Biochemist: The target is a META domain-containing protein from Streptomyces: MSVPQPVTGVDWRVDSLTVGDTTRHAPAVARLRIDADGKAAGNLGCNQFSARVTVHGDHLTFGDLRTTRMACAPDRMDFERALSRALTTGTLLAKADDGKLTLTDGAGDRIQLSRGTPG

The starting binder is a nanobody: QWQLVESGGGLVQAGGSLRLSCTASGFTVSDVNVGWYRQTAGNEREWVAWIFSSGYLMYADSVKGRFTISRDNAKNTVYLQMNSLKPEDTAVYYCAAFDDYSPEVEVDIYWGQGTPVTVSS

The two are predicted to dock like this:
Amino acid sequence: MSVPQPVTGVDWRVDSLTVGDTTRHAPAVARLRIDADGKAAGNLGCNQFSARVTVHGDHLTFGDLRTTRMACAPDRMDFERALSRALTTGTLLAKADDGKLTLTDGAGDRIQLSRGTPG
Amino acid sequence: QWQLVESGGGLVQAGGSLRLSCTASGFTVSDVNVGWYRQTAGNEREWVAWIFSSGYLMYADSVKGRFTISRDNAKNTVYLQMNSLKPEDTAVYYCAAFDDYSPEVEVDIYWGQGTPVTVSS
């Protein structure tokens, strides 16, 4: 078993989103941080966002997702919509080890993240 | 009423530095998320740097290592220190704020008027 690490207090880069058989690489700007007080914040690919995170063991639920309303190129907007849906579709199983975080929903769709540099 | 006023823009040669200021009135900068965007004619506004109310900092890859965002709560001001400037940094720079406590799904962005920066080669 790899060395576990905390999910909170980490600057996560979103690497990819897998829905069904399709994997999309994330825009470089896509990032997520979850704070110890249950707030989440970052960028979905175009827009900044904030959310509340509820922890149930190794499962996370994102609620109250709020975003800015900027327009970007269609591929970034498409990624952002897919990521927003994936984060808020329901309870996500979180597995964090070796500087990686995978969030998996009940259908097996996956958000894959890696530890980024702070800033 | 919320207002953001940018200052510090101007003409600078490549390799030079500028410090932009964004002074807020009507709210406290440490209670909201504040950032910098830039825009060239005919293009969308591009995110540059962001400081969340928690103090979490984010930078666009194109400016990371060259630009630094900071906050002075006593002056209710957010700064963008821009070093090693390049001609492609030429843009109108806008300060922006959004409140993550809004009950809306989408949050209004409050914008300043913009401060032009020109970097000559």
């Amino acid at each position: 078993m790899s060395v576990p690490q905390p999910v909170t207090g980490v600057d996560w880069r979103v690497d990819s989103l897998t829905v069904g058989d399709t994997t999309r690489h994330a825009p470089a700007v896509a990032r997520l941080r979850i704070d110890a007080d249950g707030k989440a914040a970052g960028n979905l690919g175009c827009n900044q966002f904030s959310a509340r995170v509820t922890v149930h063991g190794d499962h996370l639920t994102f609620g109250d997702l709020r975003t800015t309303r900027m327009a970007c190129a269609p591929d970034r907007m498409d990624f952002e919509r897919a990521l927003s849906r994936a984060l808020t579709t329901g309870t996500l199983l979180a597995k964090a080890d070796d500087g990686k975080l995978t969030l998996t929903d009940g259908a097996g769709d996956r958000i894959q993240l890696s530890r980024g540099t702070p800033g | 009423q919320w207002q953001l006023v940018e200052s510090g823009g101007g003409l600078v040669q490549a390799g030079g530095s500028l410090r932009l200021s964004c002074t807020a009135s009507g709210f406290t900068v440490s209670d909201v998320n504040v950032g910098w965007y830039r825009q060239t004619a005919g293009n969308e506004r591009e995110w540059v740097a962001w400081i969340f109310s928690s103090g979490y900092l984010m930078y666009a890859d194109s400016v990371k290592g060259r630009f630094t965002i900071s906050r002075d709560n006593a002056k209710n001001t957010v700064y963008l220190q821009m070093n090693s400037l390049k001609p492609e940094d030429t843009a109108v720079y806008y300060c922006a704020a959004f409140d993550d406590y809004s009950p809306e799904v989408e949050v209004d962005i409050y914008w300043g008027q913009g401060t032009p920066v020109t970097v000559s080669s």

How does it sit?

Structural biologist: Every structure and binding outcome here is predicted, and none is measured. Numbering is sequential along each chain, without an antibody scheme. The binder's CDR3 runs along target R66 to M70, pairing backbones with T67. Its CDR2 covers the area around target R31, R33 and A41, while framework Y37 and W111 rest on target M70.

Biochemist: The first step is D100Y+E104W. Binder D100 grazes target S50 and R66, and E104's backbone hydrogen-bonds to that arginine. Does this variant enhance predicted binding?

Structural biologist: No, it greatly reduces predicted binding, and placement becomes uncertain. The bulky rings may disturb CDR3.

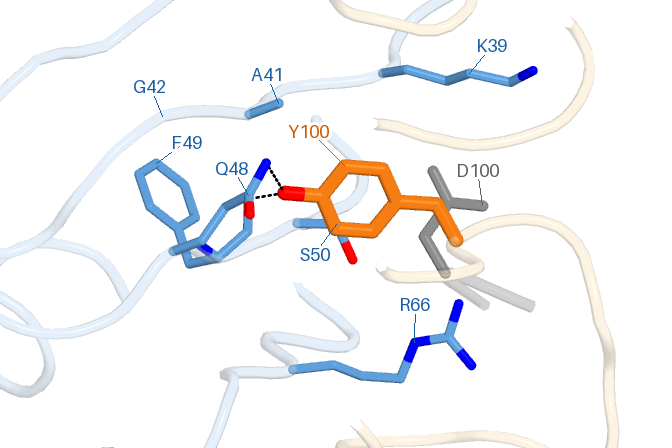
D100Y near target S50 and R66, with the old side chain gray, the new one orange and target residues blue. Here and below, any dashes link polar atoms that lie close in one sampled model; the text goes by what most predictions agree on, which may be fewer bonds.

Biochemist: Binder Y59 touches target G119 and R31, while F98 lies against target Q48 and T68. Would you expect Y59T+F98R to help engagement?

Structural biologist: No, it should hinder it severely. No reliable arrangement emerges, perhaps because arginine brings positive charge near target R66.

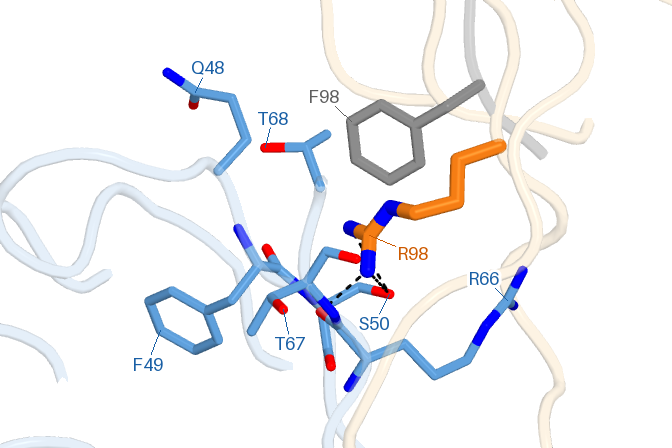
F98R beside target Q48, R66 and T68.

Biochemist: Binder Y59's backbone bonds to target R31, and Y101 hydrogen-bonds to target K39. Is predicted binding worse or better with Y59L+Y101V?

Structural biologist: Neither; it is predicted to be about unchanged. L59 keeps the backbone bond, which needs no tyrosine ring, and V101 only brushes target R66. The start remains the current lead.

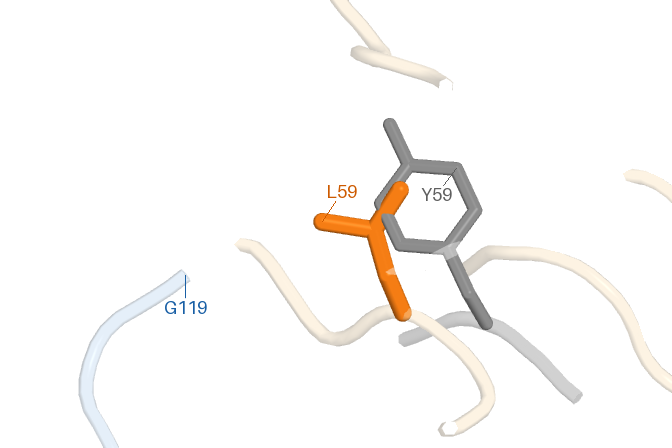
Y59L beside target G119.

Biochemist: Binder M58 rests on target R31 and G42, and E104's backbone bonds to target R66. Will the modelled grip be less tight after M58D+E104P?

Structural biologist: Yes, far less tight in the prediction, with no dependable docking. Aspartate may be costly to bury, or proline may distort the loop.

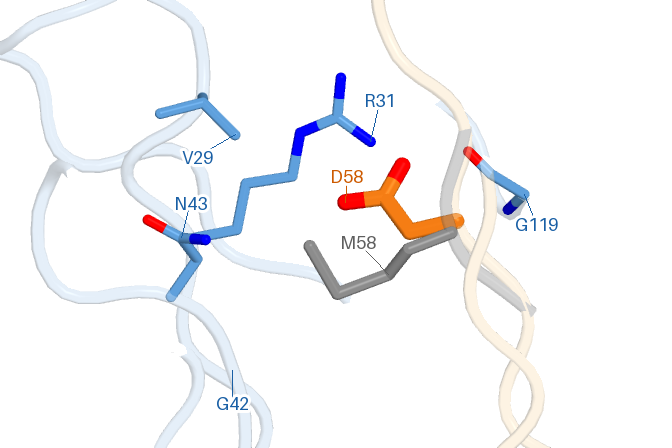
M58D overlaid on the current lead's pose, near target R31 and G42.

Biochemist: Binder S102 and V105 make backbone bonds to target R66 and T67. Would it bind better or worse after S102Y+V105Y?

Structural biologist: Worse, the prediction suggests. Its position is unclear, but the tyrosines might crowd the backbone pairing.

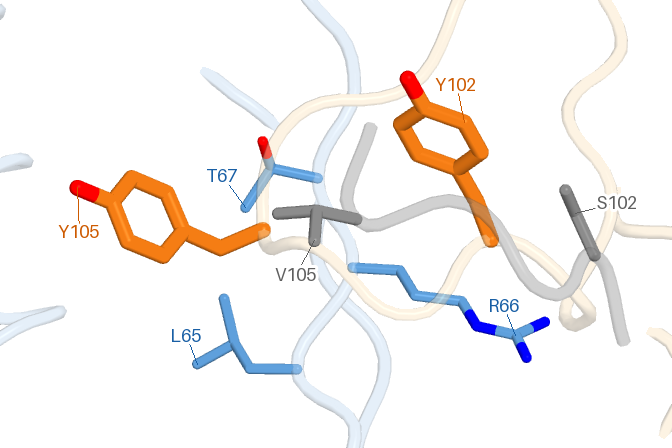
S102Y+V105Y along target L65, R66 and T67.

Biochemist: Binder S54 skims target D35, and F98 covers target Q48 and T68. Would S54K+F98N be expected to raise or lower binding?

Structural biologist: Lower it sharply, most likely, with no convincing complex predicted. I suspect the lost aromatic packing, though either mutation could contribute.

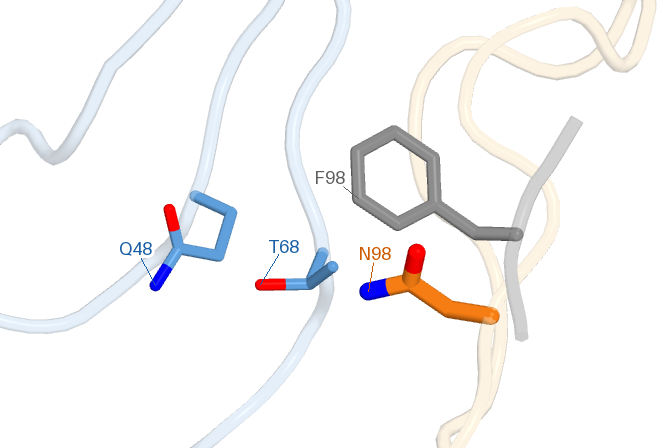
F98N beside target Q48 and T68.

Biochemist: F98W+D100P changes that same ring and the aspartate grazing target S50 and R66. Does it enhance predicted binding?

Structural biologist: Yes, predicted binding improves, making this the current lead. W98 still covers target Q48 and T68, P100 brushes target S50, and binder W47 and W50 gain packing. A broader ring and a stiffer loop may both help.

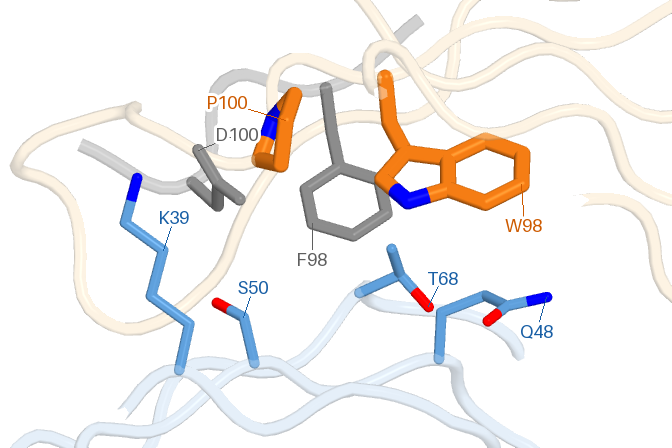
F98W+D100P near target Q48, S50 and T68.

Biochemist: Binder W98 now sits on target Q48 and T68, and V107 pairs backbones with target T67. Would you expect W98N+V107H to help?

Structural biologist: No, it should hinder engagement badly. The binder finds no clear seat; both positions may prefer less polar side chains.

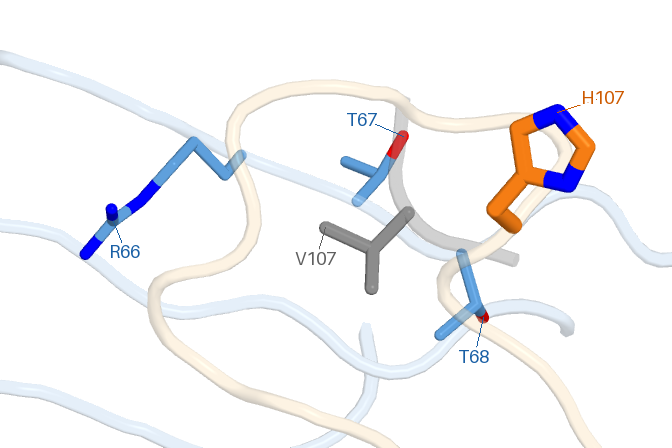
V107H overlaid on the current lead's pose, along target R66, T67 and T68.

Biochemist: Binder Y56 lies against target D11 and R33, and E106 forms a salt bridge with target R69. Is predicted binding worse or better with Y56E+E106W?

Structural biologist: Much worse, as computed, and the contacts are uncertain. Giving up a packing ring and a charge pair together is a plausible cause.

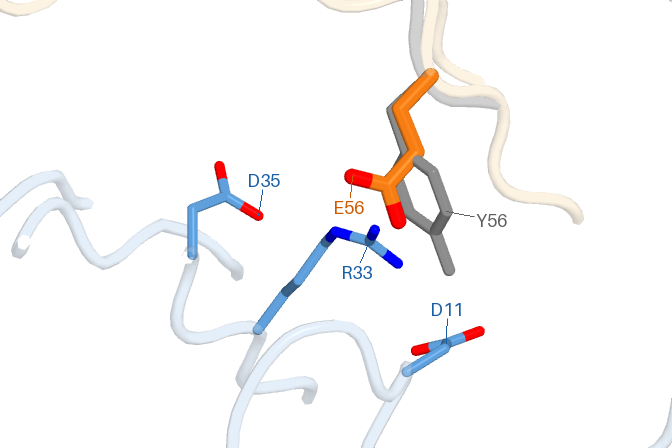
Y56E overlaid on the current lead's pose, near target D11 and R33.

Biochemist: W98D+E106W replaces the ring on target Q48 and T68, plus that partner of target R69. Should we expect the target to be held less tightly?

Structural biologist: Yes, far less tightly, with no trustworthy geometry predicted. Aspartate probably cannot replace the ring's surface, and tryptophan cannot form the salt bridge.

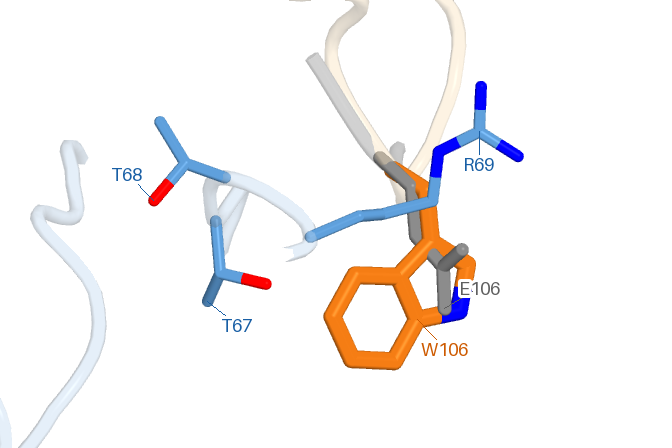
E106W beside target T67, T68 and R69.

Biochemist: Binder Y56 touches target D11 and hydrogen-bonds to target R33, while Y101 now just reaches target K39. Would binding be better or worse after Y56I+Y101F?

Structural biologist: Worse, by prediction. F101 settles against target K39, but I56 keeps only its packing with target R33. The lost Y56 contacts may explain the drop.

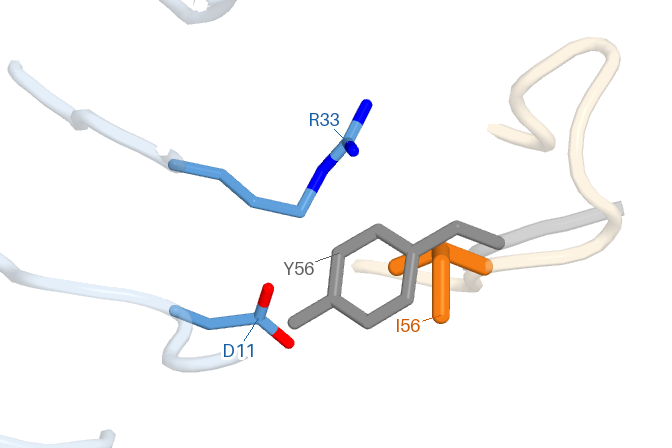
Y56I beside target D11 and R33.

Biochemist: Y56Q+W98L replaces the rings on target D11 and R33 and on Q48 and T68. Would it be expected to raise or lower binding?

Structural biologist: It should lower it greatly. Docking is unresolved, but smaller, flexible side chains may substitute poorly for flat rings.

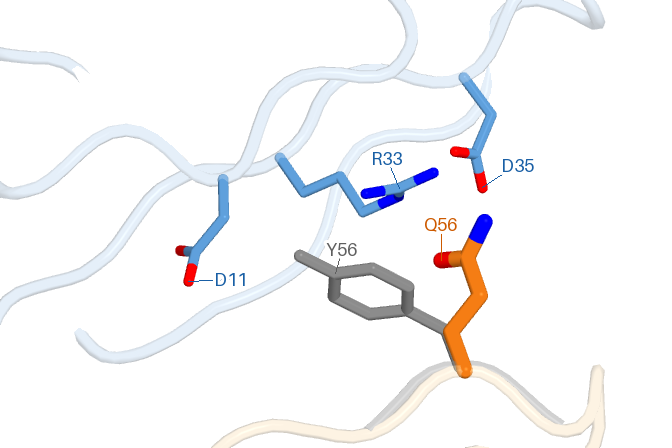
Y56Q overlaid on the current lead's pose, near target D11 and R33.

Biochemist: Y56M+E106T again changes the partners of target R33 and R69. Does it enhance predicted binding?

Structural biologist: No, it reduces predicted binding and leaves the orientation in doubt. Methionine lacks tyrosine's ring and hydroxyl, and threonine lacks glutamate's charge; either loss could matter.

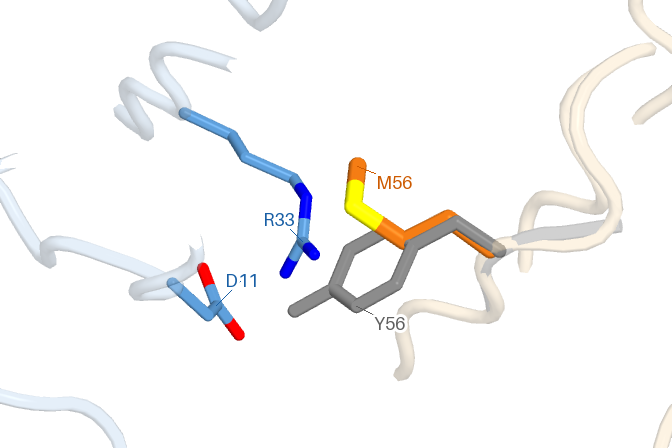
Y56M overlaid on the current lead's pose, near target D11 and R33.

Biochemist: Binder M58 now leans on target R33, and V107 on target T67. Would you expect M58N+V107F to help engagement?

Structural biologist: Yes, it should help, and it becomes the current lead. N58 hydrogen-bonds to target R31, while F107 spreads over target F49 and R66 to T68. These gains apparently outweigh losses that include binder D61's salt bridge to target R31.

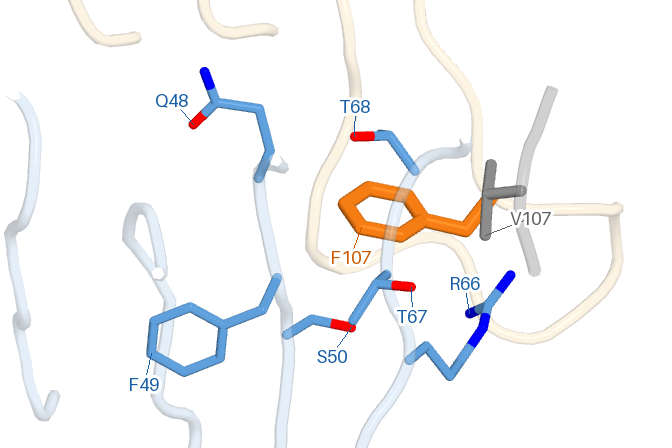
V107F among target F49, R66, T67 and T68.

Biochemist: Here binder W98 touches target Q48, while Y101 bonds to target D35 and rests on target K39. Is predicted binding worse or better with W98F+Y101N?

Structural biologist: Far worse, with no credible fit predicted. Phenylalanine served at 98 in the start, so shrinking both side chains together may be the trouble.

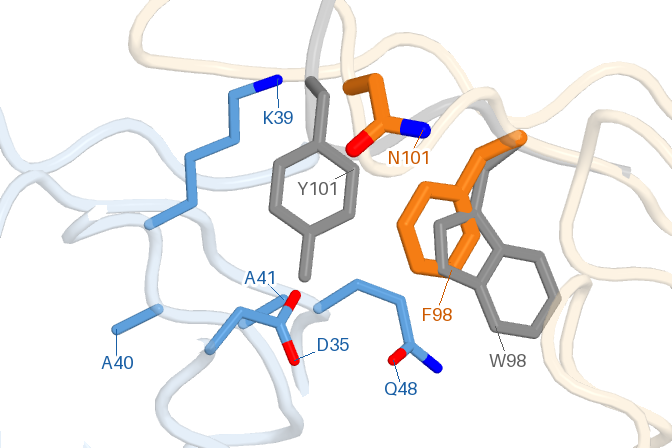
W98F+Y101N overlaid on the current lead's pose, near target D35, K39 and Q48.

Biochemist: W98T+P103D replaces the ring on target Q48 and a proline skimming target R66. Will the modelled hold be less tight?

Structural biologist: Yes, it should be less tight. T98 still touches target Q48, and D103 grazes target K39. Binder Y37's bond to target Q48 and E44's bridge to target R76 vanish, and new contacts elsewhere seem not to compensate.

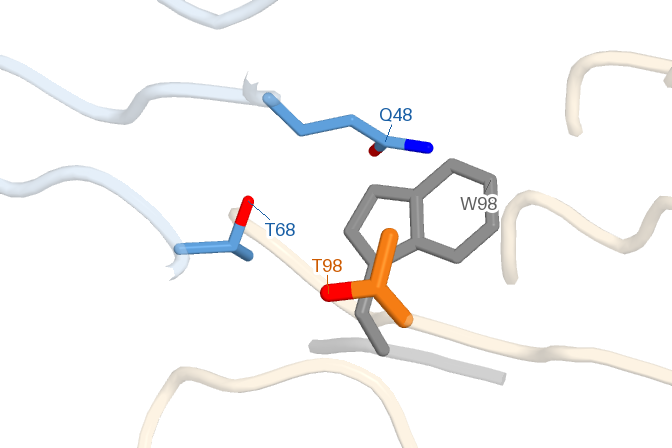
W98T beside target Q48 and T68.

Biochemist: Binder Y101 meets target D35 and K39, and S102's backbone bonds to target R66. Would it bind better or worse after Y101W+S102P?

Structural biologist: Better, the prediction says, so this is now the current lead. W101 spans target K39, S50, A51 and R52, P102 rests on target R66, and V105 regains its backbone pairing with target T67. The larger ring probably adds surface while proline steadies the loop.

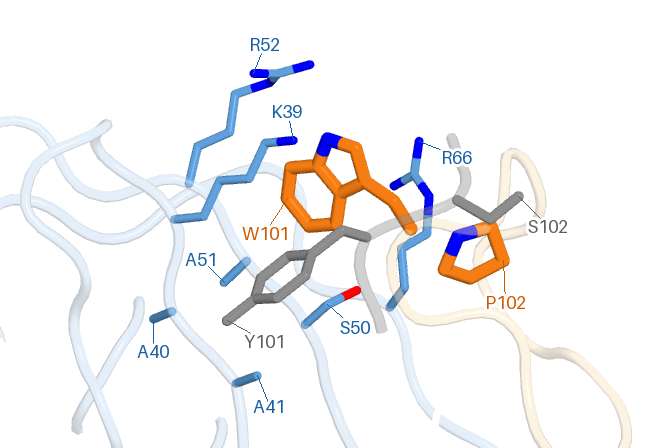
Y101W+S102P near target K39, S50, R52 and R66.

Biochemist: Binder F107 covers target R66 to T68, and I109 touches target T68 and M70. Would F107M+I109L be expected to raise or lower binding?

Structural biologist: Neither; predicted binding is similar, and the current lead stays. M107 loses the ring's packing but keeps the backbone bonds to target T67 and R69, while L109 preserves isoleucine's contacts. That may be enough.

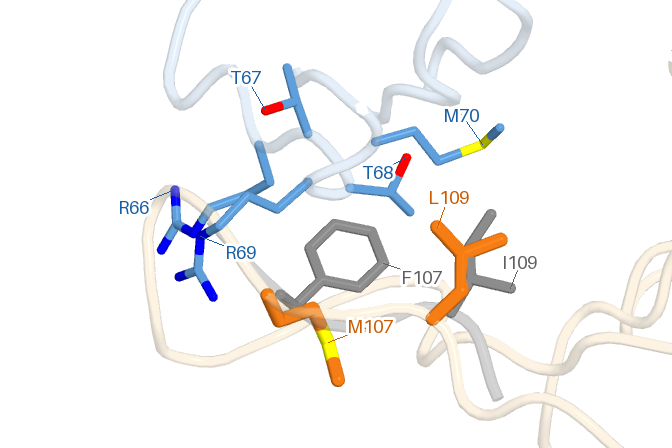
F107M+I109L along target R66 to M70.

Biochemist: Which design comes out best overall?

Structural biologist: The one carrying M58N+F98W+D100P+Y101W+S102P+V107F: QWQLVESGGGLVQAGGSLRLSCTASGFTVSDVNVGWYRQTAGNEREWVAWIFSSGYLNYADSVKGRFTISRDNAKNTVYLQMNSLKPEDTAVYYCAAWDPWPPEVEFDIYWGQGTPVTVSS

It is predicted to bind far better than the start, with moderate confidence in its interface.

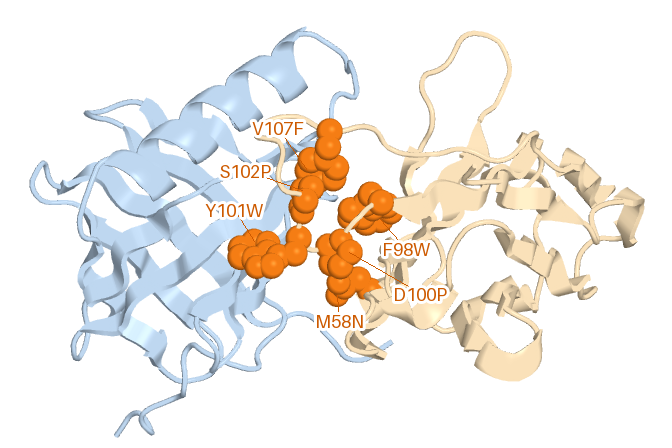
The whole final complex, with the target pale blue, the binder pale orange and side chains that differ from the start as orange spheres.

Biochemist: What does this target want from a binder?

Structural biologist: The predictions favor a CDR3 that pairs its backbone with target T67 and R69 through binder positions 105 and 107, surrounded by broad packing. That means tryptophan at 98 over target Q48 and T68, tryptophan at 101 over target K39 and S50 to R52, and prolines at 100 and 102. Binder 107 accepts phenylalanine or methionine, and 109 isoleucine or leucine against target M70. They also favor keeping binder Y56 by target R33 and E106 by target R69, with neutral asparagine at 58.

They disfavor variants with nonaromatic residues at binder 56 or 98, aspartate at 58, histidine at 107, or bulky rings at 100, 102 and 104 to 106. Because the mutations come in pairs, each single-position preference remains an inference.